The starting design is a 116-residue nanobody modelled against a mostly helical surface of Alba, a DNA/RNA-binding protein from a Candidatus Bathyarchaeota archaeon.

Target: MEALGEVFIGKKPAMNYVSAALLQLAEKSKICVKARGRMIAKAVTVAEMIKRFNKNIDVESIKIGSEERTAENAGRTRYVSIIEILLSKKEA

Starting design: QVQLVESGGGLVQPRGSLRLSCAASGFTLGNYLVSWYRQAPGKEREMVSTIVWSNGNTNYSDSVKGRFTISRDNAKNTVYLHMNSLKPEDTAVYYCNALNDDGGPWGQGTQVTVSS

Structure prediction before any mutation:
């Protein structure tokens, strides 16, 4: 039985996220690379590096969206962009 | 020439310990992800542990977490796998791999056999 893994992209070096993802993919069938705001570009970079490091991995789906801030600033609504990149092993 | 050389394998009793070494020659590991893999007879090769050379970040598979430790020695351009509490299920050929965006070399492998 294989569970879905997750990697949340933050400020650490990209290789840290890549190595964590590759190790999870050795044990799980899928992982989801997630990021918010400015980290979205980095999430795409990490996903592409994973594919280069392991040719048996492909992008299954990509979800983009927005989240509203839970705290408003003086009568205005703020939004942050999100991405979720689902990576999985290729079918034989 | 560019190569990785593993050493330290052997025959060990259950609950025993071994230290594997993976020495790089002809290149430096500075921008590489260094990984230990293993392959038991009749099974697929599996990633066991990784270390990001530049910053020392480590990861372990669930099967070895708490028993194995990956480490590096920058001065010797060498990665180690300290294996403790060894089990018969750990019997395999252990391979070292160094990988960056351009690919990278594999070692020849070193046999670890855990038997009573």
């Amino acid at each position: 039985m294989e569970a879905l893994g997750e990697v949340f992209i933050g400020k650490k070096p990209a290789m840290n996220y890549v190595s964590a993802a590759l190790l999870q993919l050795a044990e799980k069938s899928k992982i989801c690379v997630k990021a918010r705001g400015r980290m979205i570009a980095k999430a795409v970079t990490v996903a592409e590096m994973i594919k280069r490091f392991n040719k048996n991995i492909d992008v299954e789906s990509i979800k983009i969206g927005s989240e509203e801030r839970t705290a408003e600033n003086a009568g205005r609504t703020r939004y942050v962009s999100i991405i979720e990149i689902l990576l999985s092993k290729k079918e034989a | 020439q560019v190569q990785l050389v593993e050493s330290g394998g052997g025959l060990v009793q259950p609950r025993g310990s071994l230290r594997l070494s993976c020495a790089a020659s002809g290149f430096t590991l500075g921008n590489y992800l260094v990984s230990w893999y293993r392959q038991a007879p009749g099974k697929e090769r599996e990633m066991v542990s990784t270390i990001v050379w530049s910053n020392g970040n480590t990861n372990y598979s669930d099967s070895v977490k708490g028993r194995f430790t990956i480490s590096r020695d920058n001065a010797k351009n060498t990665v180690y796998l300290h294996m403790n509490s060894l089990k018969p299920e750990d019997t395999a050929v252990y391979y070292c791999n160094a990988l960056n965006d351009d690919g990278g070399p594999w070692g020849q492998g070193t046999q670890v056999t855990v038997s009573s």

Residues are numbered sequentially along each chain, with no antibody scheme. In the binder's CDR1, L33 rests on target S19 and F53. In CDR2, V52 meets target M15, N55 and N57 meet target N16, and N59 reaches target S19, A20 and L23. Framework M47 covers target L22 and L23, while framework D62 makes a backbone hydrogen bond with target E27, despite their like charges. In CDR3, L99 lies against target F53 and D101 forms a salt bridge with target R52.

All structures and outcomes here are computed, and none is confirmed by experiment. Each round makes one or more swaps in the incumbent, the best design so far.

What does N100→T do in CDR3, where the asparagine only grazes target F53? Predicted binding is much weaker, and the starting design stays. The variant has no reliable pose. So light a contact hardly explains the loss, but the asparagine may help shape the loop.

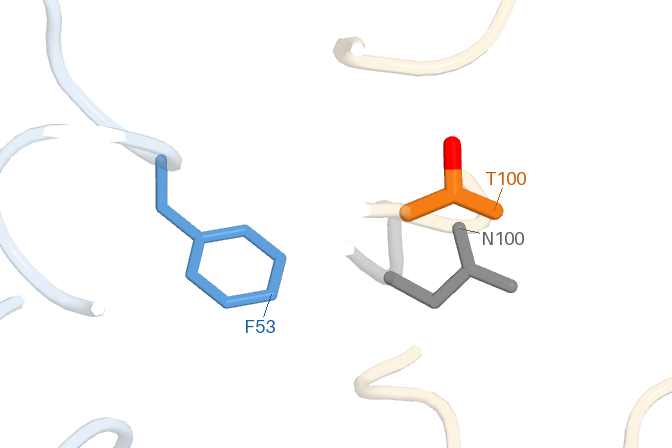
N100→T beside target F53, with the old side chain gray, the new one orange and target residues blue. Here and below, any dashes link polar atoms that lie close in one sampled model; the description keeps to bonds found in a majority of the models.

How does G104→N fare, at a CDR3 glycine with no lasting target contact? Computed binding goes down sharply, so the swap is dropped. No convincing complex emerges. Glycine permits unusual backbone angles, which this version of the loop may need.

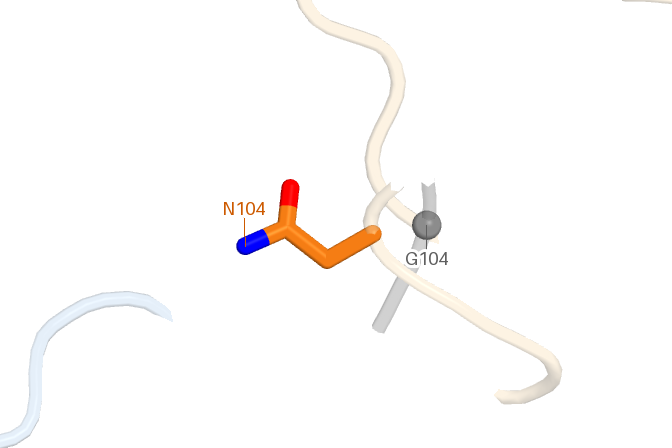
G104→N overlaid on the earlier pose, with no target residue close enough to draw.

What follows from N57→G, which removes a CDR2 side chain lying against target N16? The variant is inferior by the score and is set aside. Its placement is uncertain. Glycine probably gives up the contact and loosens the loop.

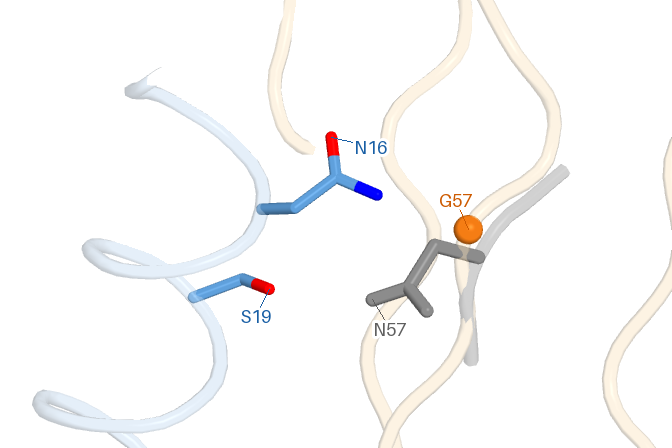
N57→G near target N16 and S19.

What about V52→W, where the CDR2 valine touches target M15? The swap is predicted to be severely damaging and is not kept. The model finds no dependable pose, perhaps because tryptophan overfills a space that suits valine.

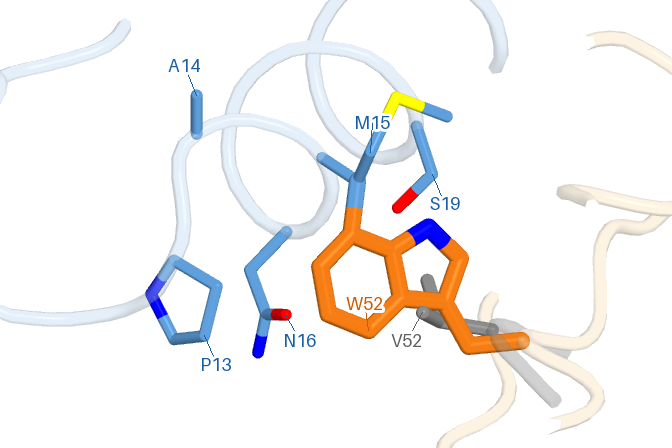
V52→W with target P13, A14, M15, N16 and S19.

Does D102→S matter, given that this CDR3 aspartate has no steady hold on the target? Predicted binding is stronger, and the variant becomes the incumbent. Serine makes no steady contact either, so any benefit is probably indirect, perhaps from removing a negative charge beside binder D101.

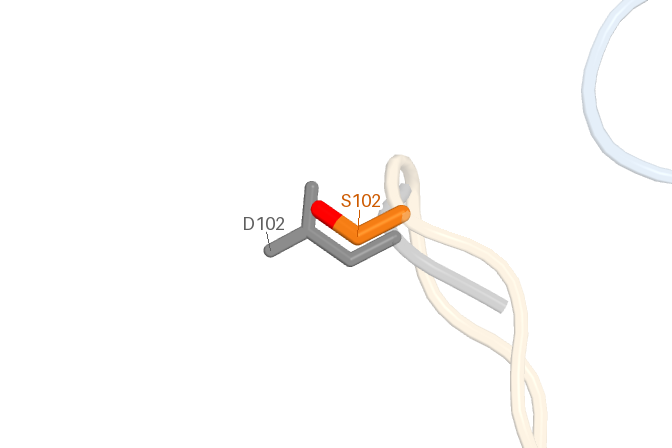
D102→S, with no target residue near enough to show.

What happens with N55→D, where the CDR2 asparagine hydrogen-bonds to target N16? Computed binding goes down, and N55 stays. Aspartate still makes a hydrogen bond there. It has nearly the same shape, so the cost may come from bringing a charge into the interface or losing the amide's donor group.

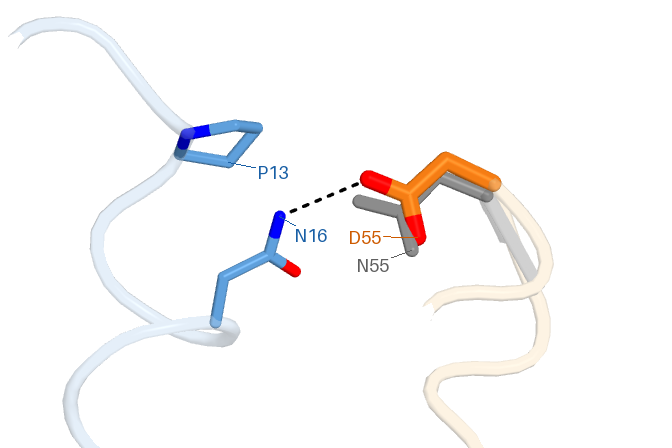
N55→D beside target P13 and N16.

How does L99→I play out, at the CDR3 leucine resting on target F53? The swap is predicted to be advantageous and joins D102→S in the incumbent. Isoleucine touches the same ring. Its branch lies nearer the backbone, which may improve the fit or steady the loop.

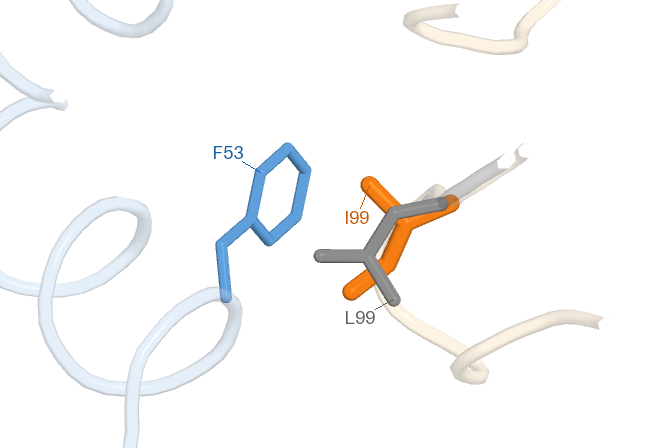
L99→I against target F53.

What comes of S54→A, at a CDR2 serine without a regular target partner? It is predicted to be tolerated, scoring about the same, and the incumbent keeps its serine. Alanine finds no partner either, so the hydroxyl seems to matter little.

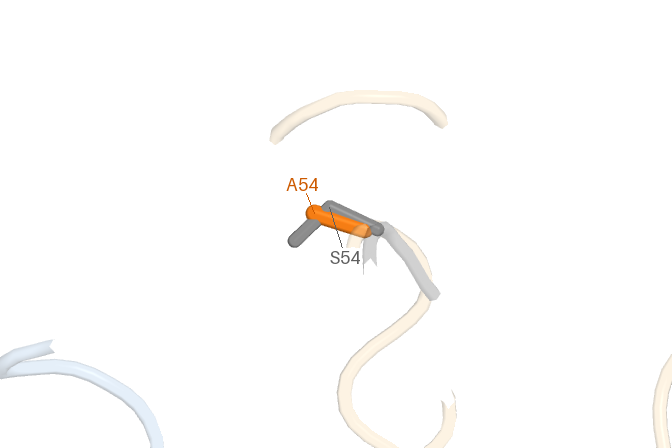
S54→A, with no target residue in drawing range.

What is the effect of N59→S, where the asparagine hydrogen-bonds to target S19 and leans on target A20 and L23? The variant is expected to be a far weaker binder and is discarded. It settles into no trustworthy pose. Serine is polar too, but probably too short to serve all three partners.

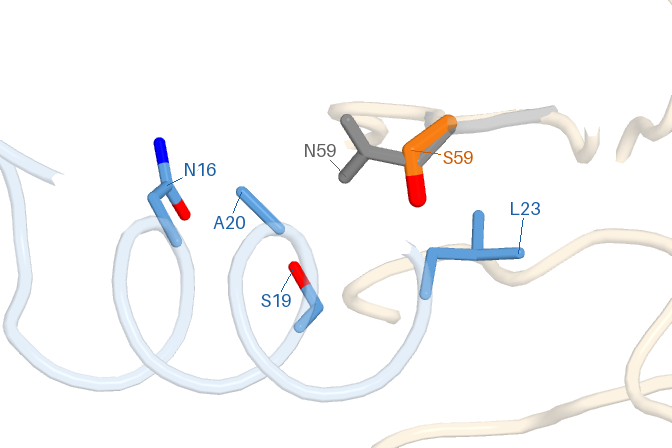
N59→S overlaid on the earlier pose, with target N16, S19, A20 and L23.

How does N31→M + L33→N fare in CDR1, where N31 brushes target M15 and L33 now lies against target M15, S19 and F53? Predicted binding is much weaker, and neither swap is kept. The pose is unresolved. Putting a polar amide on a largely hydrophobic patch is a plausible cause, though the two effects cannot be separated.

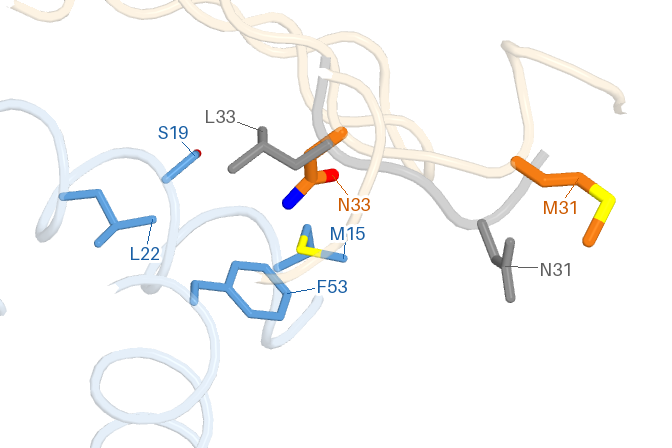
N31→M + L33→N overlaid on the earlier pose, with target M15, S19, L22 and F53.

What about W53→F + G104→N, at two binder positions with no consistent target contact? The pair is superior by the score, and both swaps enter the incumbent. Neither new residue holds the target, and binder L33 loses its contact with target F53, so the contacts do not explain the gain. G104→N alone was predicted to be very damaging, but that was before D102→S and L99→I. Its effect seems to depend on context, and neither swap here can take sole credit.

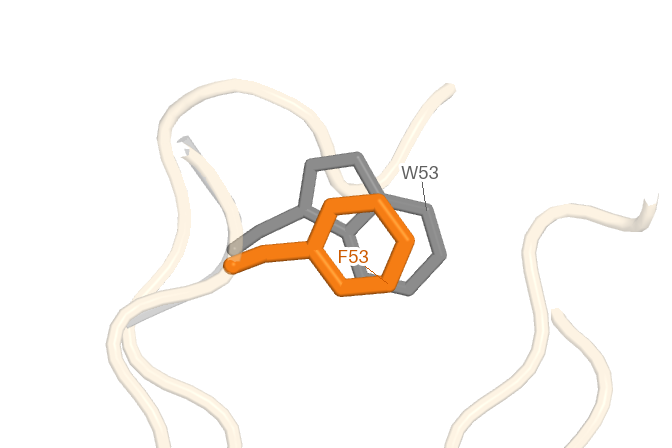
The binder's W53→F, with no target residue close enough to appear.

What does N55→L do to the position that hydrogen-bonds to target N16? The variant is expected to be a weaker binder, so N55 remains. Leucine gives up that bond and touches target P13, while binder N57 gains a hydrogen bond to target S19. These apparently do not compensate. Taken with the aspartate result, this suggests that the site prefers a neutral hydrogen-bonding group.

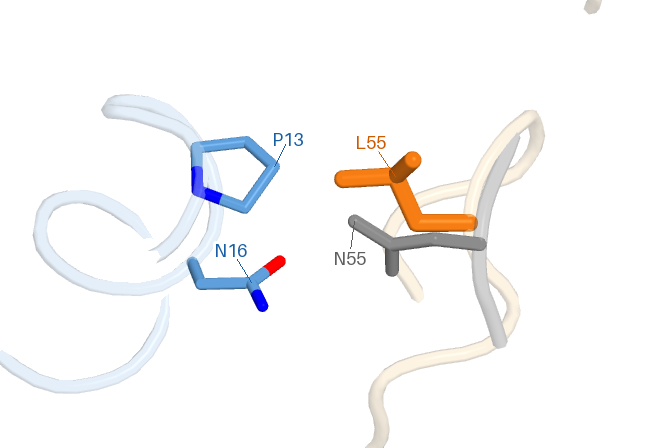
N55→L next to target P13 and N16.

How does L33→F turn out, with the leucine sitting on target M15 and S19? Computed binding goes down steeply, and the incumbent stands. No pose is well supported. Phenylalanine is also hydrophobic, so the likely trouble is the size and shape of its rigid ring.

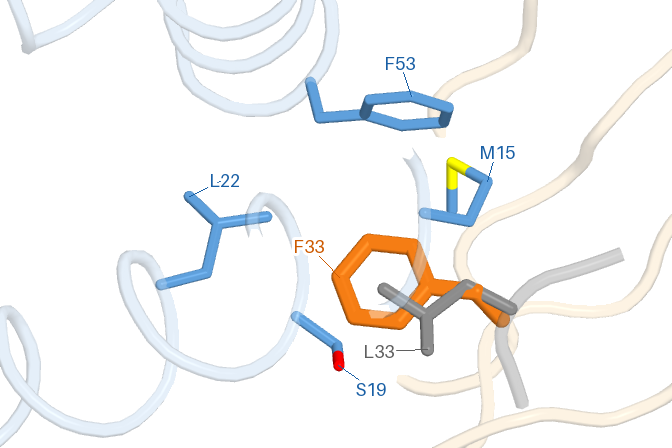
L33→F among target M15, S19, L22 and F53.

What follows from N100→K, at the asparagine that skims target F53? The swap is predicted to be highly damaging and is left out. Lysine also just skims the ring, and binder L33 regains target F53, but the salt bridge from binder D101 to target R52 disappears. With threonine also faring badly, N100 may be organizing the loop that presents D101.

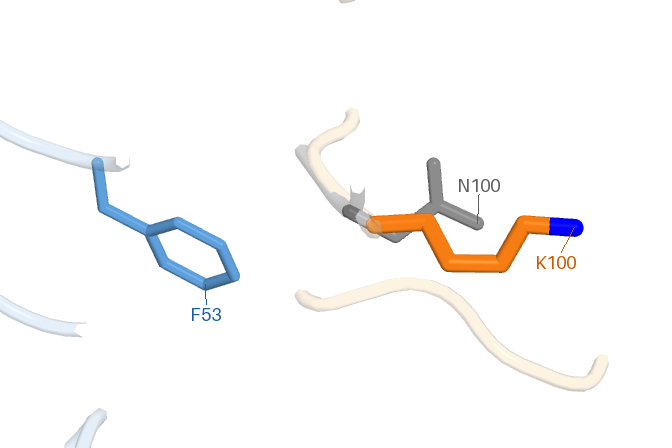
N100→K beside target F53.

What happens with V52→T, at the valine against target M15? The variant is far inferior by the score, and valine stays. Threonine keeps the contact and has almost the same shape, but trades a methyl for a hydroxyl, which probably suits methionine poorly. Together with the tryptophan result, this points to a need for something both small and nonpolar.

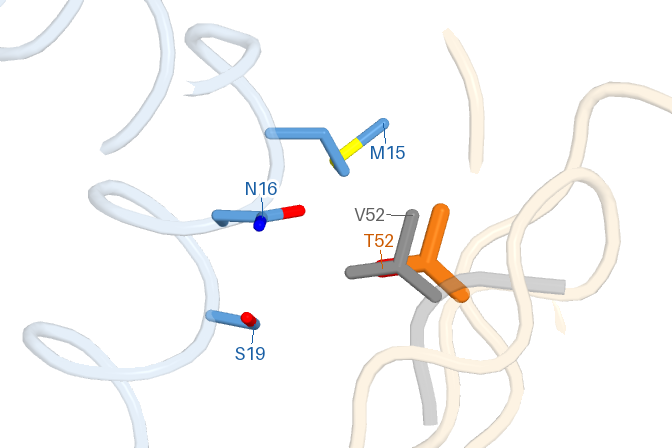
V52→T with target M15, N16 and S19.

How does L33→D + N57→I fare, with L33 on target M15 and S19 and N57 on target N16? Predicted binding is far weaker, and both swaps are dropped. The model cannot place this variant with confidence. A charge against methionine is likely to be costly, but the isoleucine may share the blame.

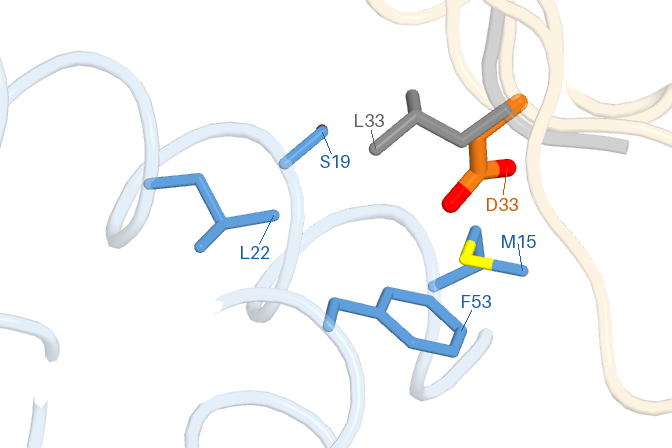
L33→D overlaid on the earlier pose, with target M15, S19, L22 and F53.

What comes of D101→W, where the aspartate forms the salt bridge with target R52? Computed binding goes down, and D101 is retained. Tryptophan lies against target M49 and R52, but the added surface seems to be worth less than the charge pair.

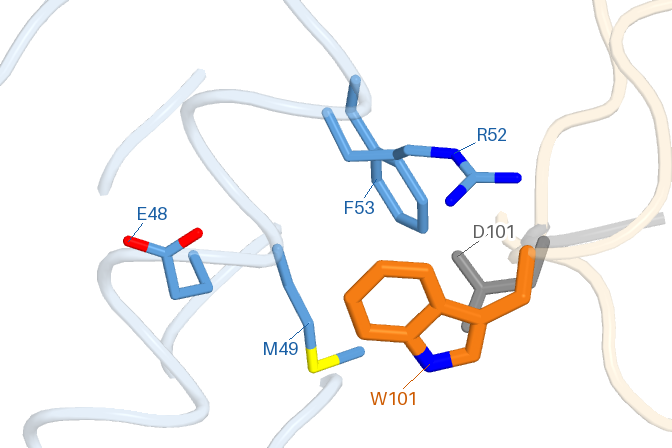
D101→W near target E48, M49, R52 and F53.

What is the effect of N57→L, at the asparagine alongside target N16? The variant is expected to be a weaker binder and is not adopted. Leucine still touches N16. Since glycine also scored lower, the position seems to call for a polar side chain beside the target's amide.

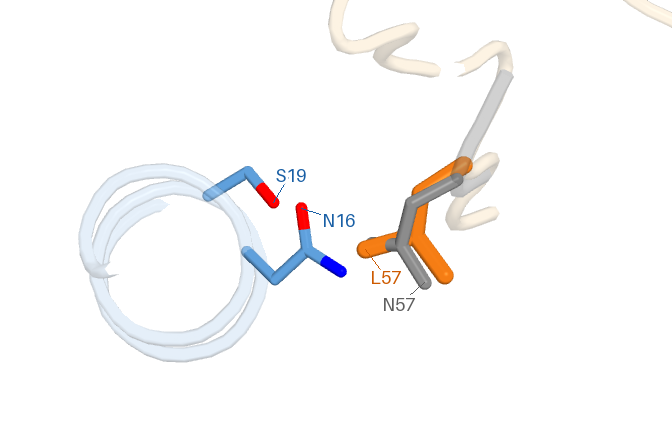
N57→L near target N16 and S19.

The best design overall carries W53→F + L99→I + D102→S + G104→N. Its predicted binding is much stronger than that of the start, and its interface is modelled with confidence. Of the four new residues, only I99 steadily touches the target.

Final design: QVQLVESGGGLVQPRGSLRLSCAASGFTLGNYLVSWYRQAPGKEREMVSTIVFSNGNTNYSDSVKGRFTISRDNAKNTVYLHMNSLKPEDTAVYYCNAINDSGNPWGQGTQVTVSS

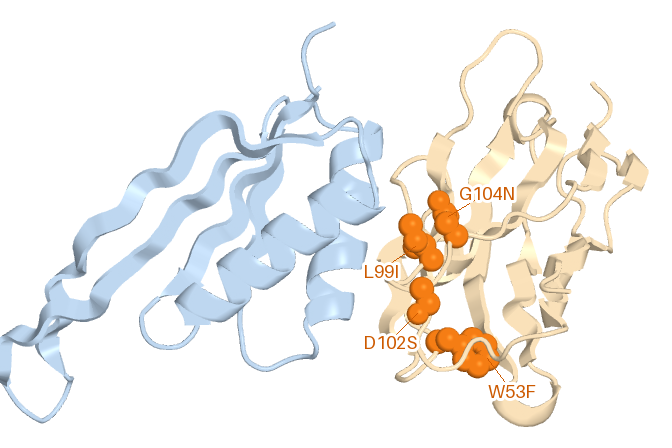
The final complex, with the target pale blue, the binder pale orange and the side chains that differ from the start as orange spheres.

For this target, the predictions favor closely fitted aliphatic side chains on the hydrophobic patches: binder L33 and V52 against target M15, and binder I99 against target F53. They favor neutral amides along the target helix, with binder N55 and N57 at target N16 and binder N59 at target S19, A20 and L23. Binder D101 is best left acidic to pair with target R52, with asparagine beside it at position 100. Framework M47 and D62 complete the interface at target L22, L23 and E27, though neither is varied here.

The predictions argue against aromatic bulk at binder positions 33 and 52, polarity at 52 and probably 33, charge at 55, leucine at 55 or 57, and shorter side chains at 57 or 59. They leave room for gains at loop positions away from the target, where each swap has to be judged together with the others present.